The target is 6,7-dimethyl-8-ribityllumazine synthase, a riboflavin biosynthesis enzyme from Cupriavidus pinatubonensis. The site spans strands, acidic loops and a helix leading into a strongly acidic tail.

Target sequence: MDHGFYPSNLDGEGLRIGIVQARFNEPVCAELLEACVAELEKLGVEGEDTLVVTVPGALEVPLALQKMAESGQFDALVALGAVVRGETYHFELVSNESGAGITRVGLDFNMPVANGILTVDTDEQAHARTREKGRDCARAAVEMANLVVALDSLRDQEDEEDEDDDE

Starting design, a three-helix minibinder of 69 residues: MPNAIEEFFTNPERLERNRRIKIIQIIDFLEAVEEALLERIASGVDAEEARRRLERIQKKMRRLRRMLQ

Backbone model:
Amino acid sequence: MDHGFYPSNLDGEGLRIGIVQARFNEPVCAELLEACVAELEKLGVEGEDTLVVTVPGALEVPLALQKMAESGQFDALVALGAVVRGETYHFELVSNESGAGITRVGLDFNMPVANGILTVDTDEQAHARTREKGRDCARAAVEMANLVVALDSLRDQEDEEDEDDDE
Amino acid sequence: MPNAIEEFFTNPERLERNRRIKIIQIIDFLEAVEEALLERIASGVDAEEARRRLERIQKKMRRLRRMLQ
Repeated sequence: MDHGFYPSNLDGEGLRIGIVQARFNEPVCAELLEACVAELEKLGVEGEDTLVVTVPGALEVPLALQKMAESGQFDALVALGAVVRGETYHFELVSNESGAGITRVGLDFNMPVANGILTVDTDEQAHARTREKGRDCARAAVEMANLVVALDSLRDQEDEEDEDDDE
Repeated sequence: MPNAIEEFFTNPERLERNRRIKIIQIIDFLEAVEEALLERIASGVDAEEARRRLERIQKKMRRLRRMLQ
């Protein structure tokens, strides 16, 4: 294999992680959060470096993420929630708008955001996916935070080094 | 009483620890980039461009190391 390769970095030490948890379907969301926080801890993110806020539902998640990204206090964010099918139009609206908003925040603010909002037909389907989704979101957040930091370090820094004193 | 939000945003010792760890990780990554550029220079492939990039990387690493002092 002749191409360059940057290996994934799951070392969470020193990373500051923000979590926005939707409150709709509290039992599912509690399982998601438990799995996510447990995996963050396993990866080396300390509890003192993790901040959890809650919002009413998935439609409120993107604005909270945007405010966290704007604060400059986080290396990556995680969205957690569940959207369970009800009336067809409302379910699709909530799922599509929350997902699009989450993606937009990540790109607009150069902020990794792991999307852990489950979109399912039943509560049983949601409960079946909480552990894996929560774990995978924690892993994605840490890996992407480290990737972004590494890639940012390669930028030409003339504007960022105006304060650099080269006597 | 601990205020989790206030503590998260205003603990200077925790924030400084996190900053230092991140700087060390960046230096480690840039050292790998430096090694790759040195190999390119030794091989002669685009050596002049590789030397310019190496100088920028080394300057950045010196600045980062000073920030750890």

All structures and binding outcomes here are computed predictions, with no experiment behind them. Each step changes the best binder so far, called the reference, and is compared with it.

## Step 1

How do Arg14Gln, Asn18Ser, Ile26Ala and Glu49Arg fare together? They underperform heavily in silico and are dropped.

In the reference's second helix, Arg14 forms salt bridges with target Glu46 and Asp49, Asn18 hydrogen-bonds to that same aspartate, and Ile26 touches target Val149. The variant cannot be placed reliably on the target. Losing the salt bridges may contribute, but no change is isolated.

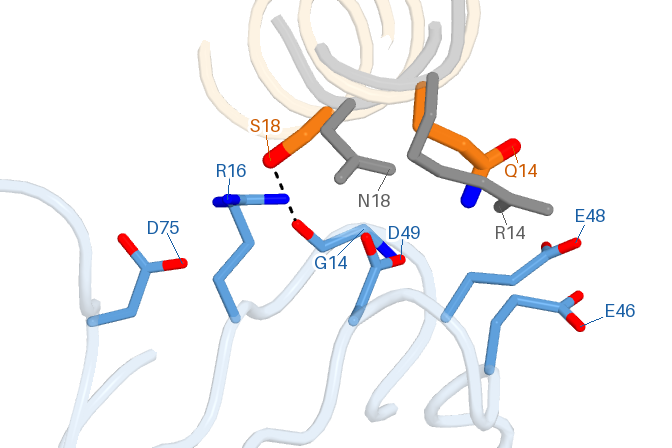
Asn18Ser and Arg14Gln near target Gly14, Glu46 and Asp49, with old side chains gray, new ones orange and target residues blue. These views use one predicted model apiece and draw its polar contacts as dashes; a bond that most other predictions lack is treated as absent in the text.

## Step 2

What comes of Gln25Lys, Glu35Ala and Lys60Leu? This design outperforms the reference in silico and replaces it.

In the second helix, Gln25 only grazes the target, whereas Lys25 hydrogen-bonds to target Asn146 and the backbone of Asp11 and Glu13. An amine suits this acidic loop and plausibly helps, though the changes are tested together. Leu60 trades backbone hydrogen bonds for contact with target Gln157, and position 35 stays off the interface.

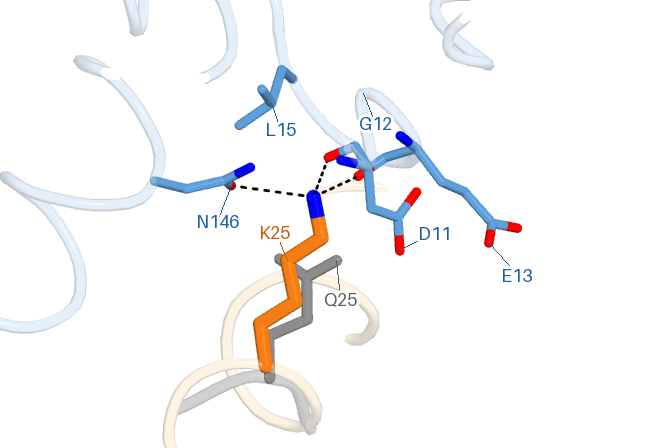
Gln25Lys beside target Asp11, Glu13 and Asn146.

## Step 3

What follows from Pro2Lys, Ile5Leu, Lys25Arg and Leu60Lys? The set underperforms in silico, so the reference stands.

Arg25 keeps the lysine's hydrogen-bond partners and pairs with target Asp11, Leu5 still meets target Leu51, and Lys60 regains backbone bonds. Binder Ile26 loses target Ser153, but overall the contacts do not explain the decline.

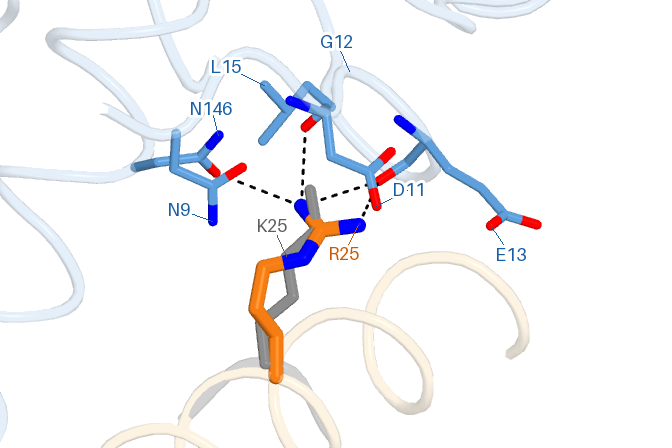
Lys25Arg beside target Asp11, Glu13 and Asn146.

## Step 4

How does the binder respond to Asn3Ser, Ala4Pro, Ile5Val and Arg14Ile? It roughly matches the reference in silico, and nothing is kept.

Ile14 touches target Glu48 but cannot form salt bridges, and Ser3 loses the asparagine's backbone bonds. Binder Arg17 switches from target Glu13 and Glu46 to Glu48 and Asp49, perhaps compensating in part.

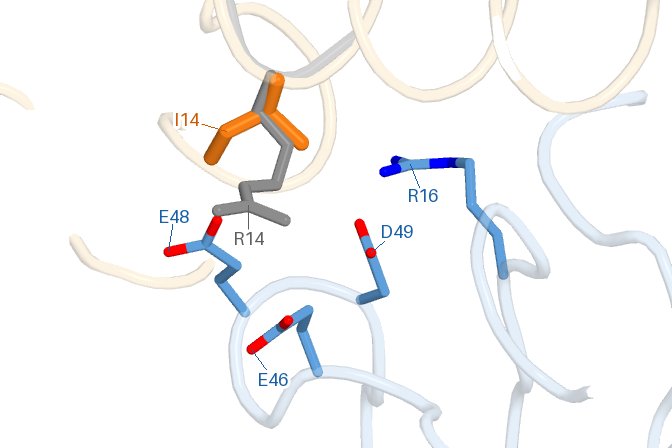
Arg14Ile near target Glu46, Glu48 and Asp49.

## Step 5

What happens with Phe9Tyr, Asn18Gln and Phe29Thr? The variant underperforms by a wide margin in silico and is discarded.

No dependable complex emerges. In the reference, Phe9 lies against target Leu51 and Gln73, and Phe29 against target Tyr6, Ala150 and Leu154. Small, polar threonine probably covers the latter patch poorly, although the added hydroxyl at 9 or longer amide at 18 could also matter.

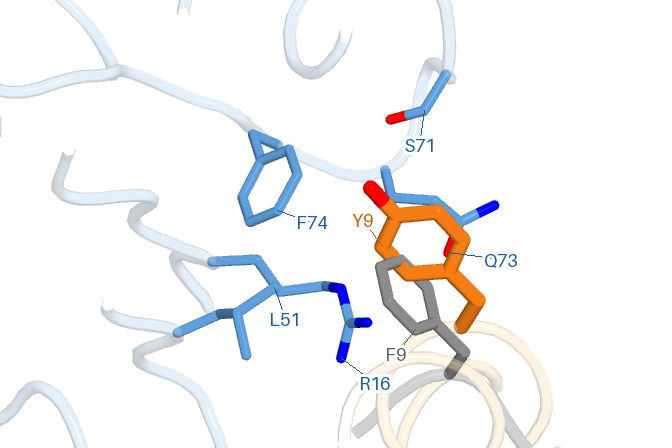
Phe9Tyr near target Leu51, Gln73 and Phe74.

## Step 6

What does Ile26Ala do alone? It outperforms the reference in silico and is carried forward.

Ile26 presses against Val149 and Ser153 on the target helix, which alanine hardly reaches. Meanwhile binder Leu30 gains contact with target Ser153, and Leu60 with target Leu154. A small nonpolar side chain may let these neighbors settle closer.

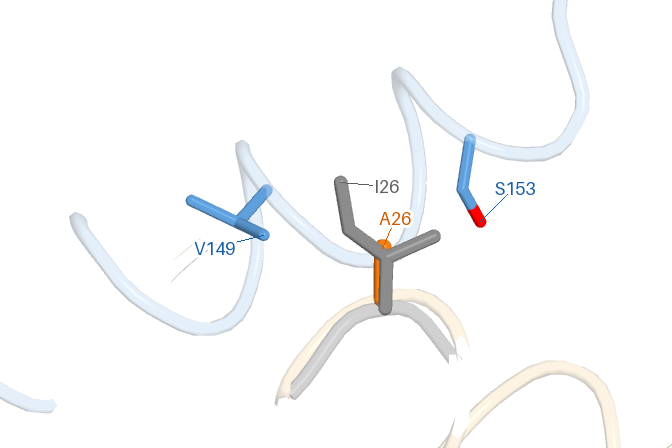
Ile26Ala facing target Val149 and Ser153.

## Step 7

Where do Glu48Asp, Glu55Ala and Arg63Lys lead? They perform on a par with the reference in silico and are not adopted.

All sit in the third helix, where positions 48 and 55 have no lasting target contact. Position 63 moves its salt bridge from target Glu160 to Asp159, apparently an even exchange.

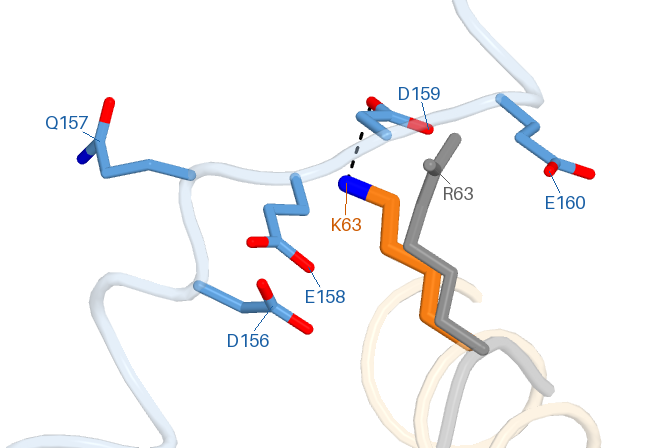
Arg63Lys near target Asp159 and Glu160.

## Step 8

How does Arg14Ile fare by itself? In silico it underperforms, so arginine stays.

The salt bridges from position 14 to target Glu46 and Asp49 disappear. Binder Arg17 again shifts to target Glu48 and Asp49, abandoning its former partners. This acidic cluster seems better served by two arginines, though accompanying changes may mask the cost, as in step 4.

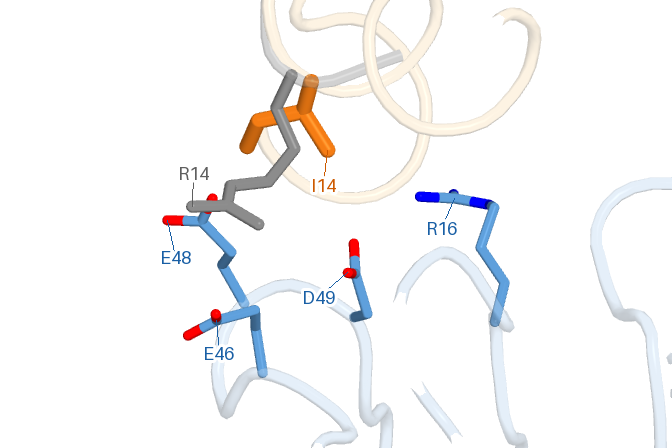
Arg14Ile facing target Glu46, Glu48 and Asp49.

## Step 9

What if Arg14Ile comes with Leu15Ile, Lys59Arg and Arg63Lys? The combination slightly underperforms in silico and is set aside.

Position 14 again loses its salt bridges, and Ile15 loses contact with target Arg16. Along the target's tail, binder Arg59 gains a backbone hydrogen bond and Lys63 finds new acidic partners, possibly softening the loss.

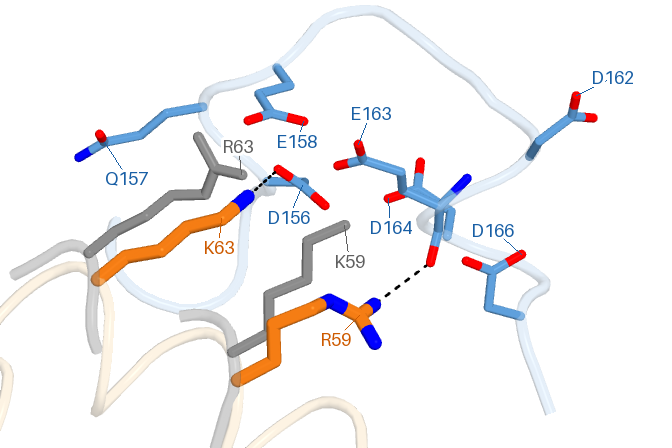
Arg63Lys and Lys59Arg near target Asp156, Glu158 and Glu163.

## Step 10

What is the effect of Pro2Met, Leu15Ile, Asn18Ser and Lys59Arg? The result slightly outperforms the reference in silico and takes its place.

Asn18 hydrogen-bonds to target Asp49, while the shorter Ser18 bonds to the backbone of target Gly14. Arg59 gains a salt bridge with target Asp156, Ile15 only brushes the surface, and Met2 has no stable contact. Either new bond could contribute.

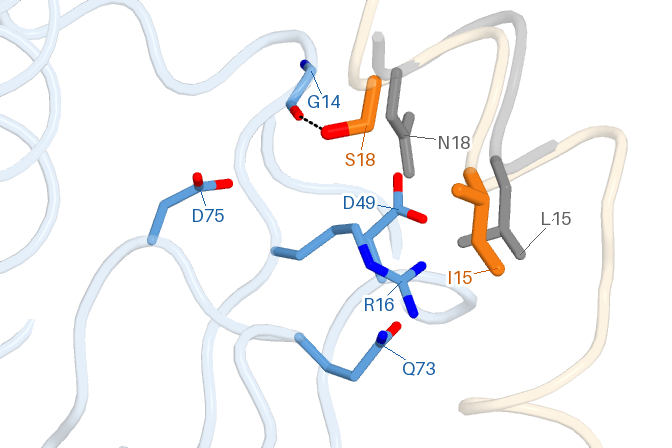
Asn18Ser and Leu15Ile near target Gly14, Arg16 and Asp49.

## Step 11

How do Phe8Tyr, Lys22Phe, Lys25Tyr and Ala26Gln compare? They greatly underperform in silico and are rejected.

The binder's placement becomes uncertain. In the reference, first-helix Phe8 nestles among target Arg16, Asp49, Thr50, Leu51 and Phe74, and Lys22 pairs with target Asp75. Removing two positive charges and adding bulk could each disturb the fit.

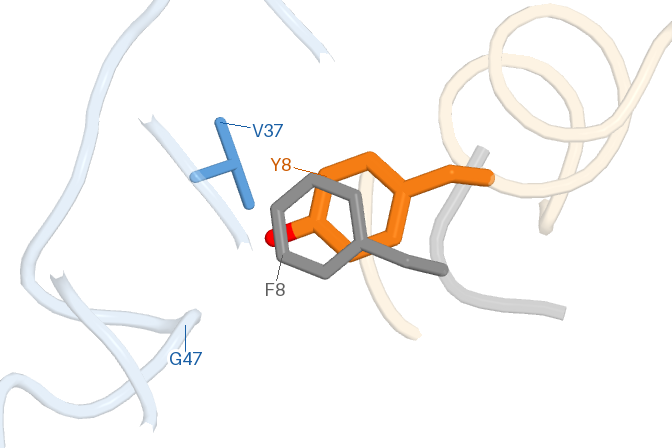
Phe8Tyr, with the old binder overlaid on the new pose, near target Val37 and Gly47.

## Step 12

What do Met1Gly, Ile5Val, Arg14Ile and Arg63Lys yield? Performance in silico is about level, leaving the reference in place.

Ile14 gives up the salt bridges, while Val5 rests against target Leu51 and binder Arg62 and Arg66 pair with target Asp165. These gains may offset the loss.

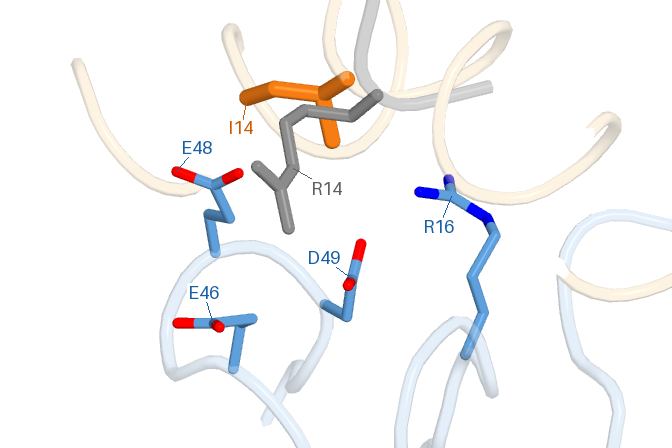
Arg14Ile beside target Glu46, Glu48 and Asp49.

## Step 13

What results from Phe8Val, Phe9Ser, Arg17His and Ile21Thr? The design underperforms severely in silico and is dropped.

It has no trustworthy bound arrangement. The changes remove both rings covering target Leu51 and Phe74, an arginine paired with target Glu13, Glu46 and Asp49, and an isoleucine lying over target Glu13 and Gly14. Lost packing and charge are likely causes, but cannot be separated.

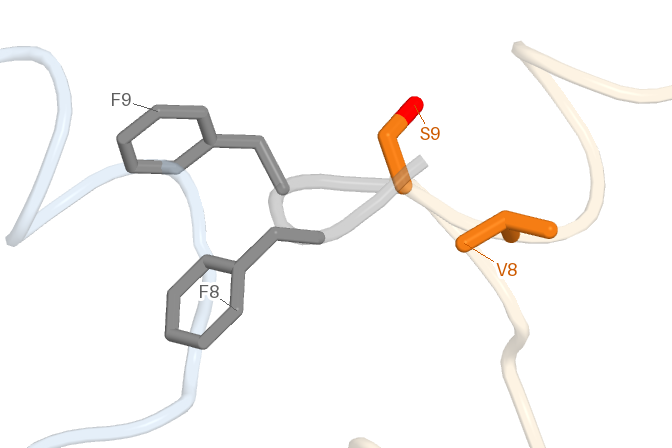
Phe8Val and Phe9Ser, with the old binder overlaid on the new pose and no target residue near enough to draw.

## Step 14

How do Met1Gly, Asn11Asp and Leu64His perform? They essentially tie with the reference in silico and are not retained.

Binder loop positions 1 and 11 remain off the interface. His64 reaches target Ser153, which leucine does not, while Arg14 loses target Glu48.

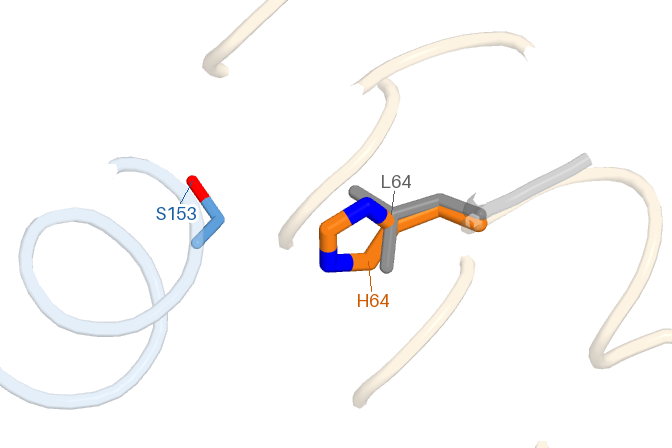
Leu64His near target Ser153.

## Step 15

What does Ala26Asn do alone? It underperforms sharply in silico, so alanine stays.

Asn26 makes fuller contact with target Ser153, but binder Phe29 loses target Ala150 and Leu154, and Lys25 loses its salt bridge to target Asp11. A larger, polar group here seems to disrupt the neighboring hydrophobic packing.

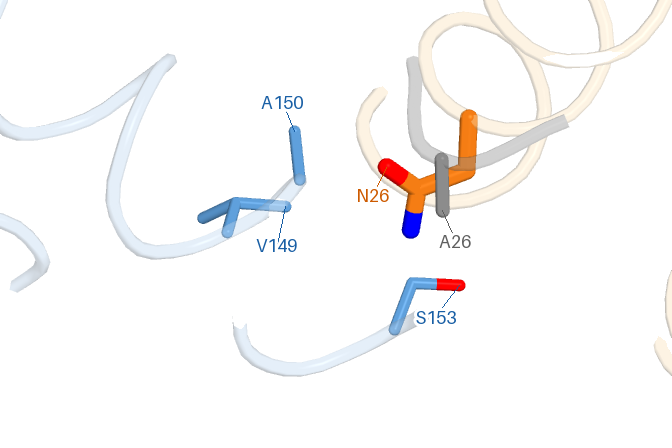
Ala26Asn facing target Val149, Ala150 and Ser153.

## Step 16

What about Arg59Lys, Leu60Lys and Arg63Lys? Little changes in silico, and the reference holds.

Positions 59 and 63 lose salt bridges to target Asp156 and Asp159, while Lys60 bonds to the backbone of target Leu154 and Arg66 pairs with target Asp165. The tail is probably flexible enough to offer interchangeable partners.

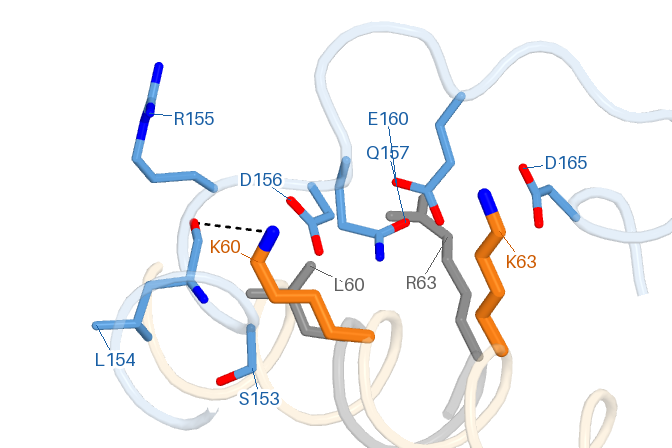
Leu60Lys and Arg63Lys near target Leu154, Gln157 and Glu160.

## Step 17

How does Leu64His fare by itself? It runs about even with the reference in silico and is not kept.

Histidine again adds contact with target Ser153, suggesting that an extra touch at this edge counts for little.

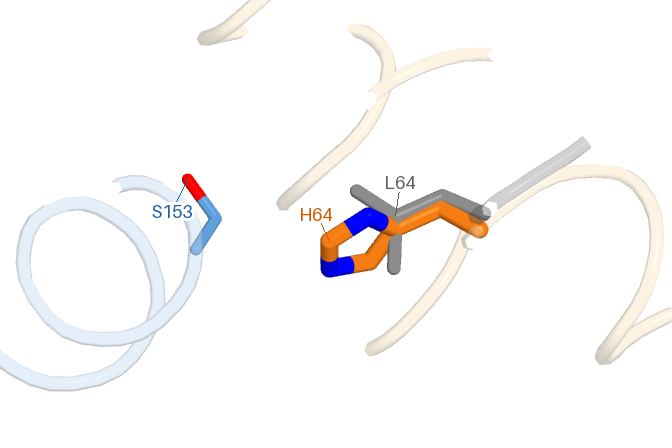
Leu64His beside target Ser153.

## What this target wants

The best design comes from step 10 and far outperforms the start in silico. It carries Pro2Met, Leu15Ile, Asn18Ser, Gln25Lys, Ile26Ala, Glu35Ala, Lys59Arg and Lys60Leu.

Final sequence: MMNAIEEFFTNPERIERSRRIKIIKAIDFLEAVEAALLERIASGVDAEEARRRLERIQRLMRRLRRMLQ

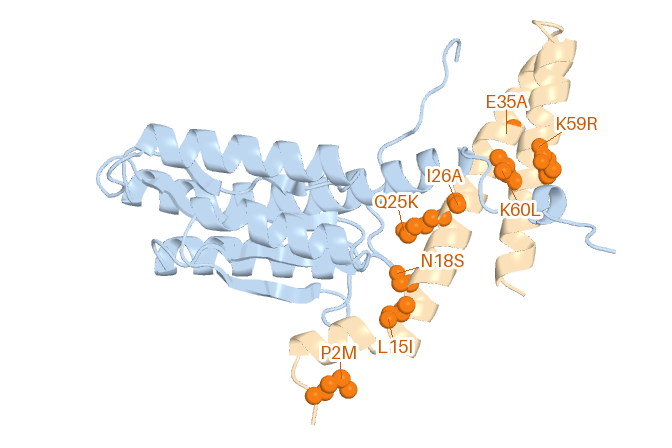
The final complex, with the target pale blue, the binder pale orange and side chains that differ from the start as orange spheres.

The predictions favor designs with binder Phe8 and Phe9 over target Leu51 and Phe74, and Phe29 against target Tyr6, Ala150 and Leu154. They also favor positive side chains facing the acidic loops: binder Arg14, Arg17, Lys22 and Lys25. Of all these, only Arg14 is tested alone. Between them, binder Ser18 and Ile21 supply a hydrogen bond and packing at target Gly14.

At binder position 26, the predictions prefer small, nonpolar alanine to isoleucine, and strongly to asparagine. The third helix tolerates various arrangements of lysine and arginine along the acidic tail. Predicted binding suffers most in designs that alter the phenylalanines, strip positive charge from the second helix alongside other interface changes, or put a larger polar group at position 26.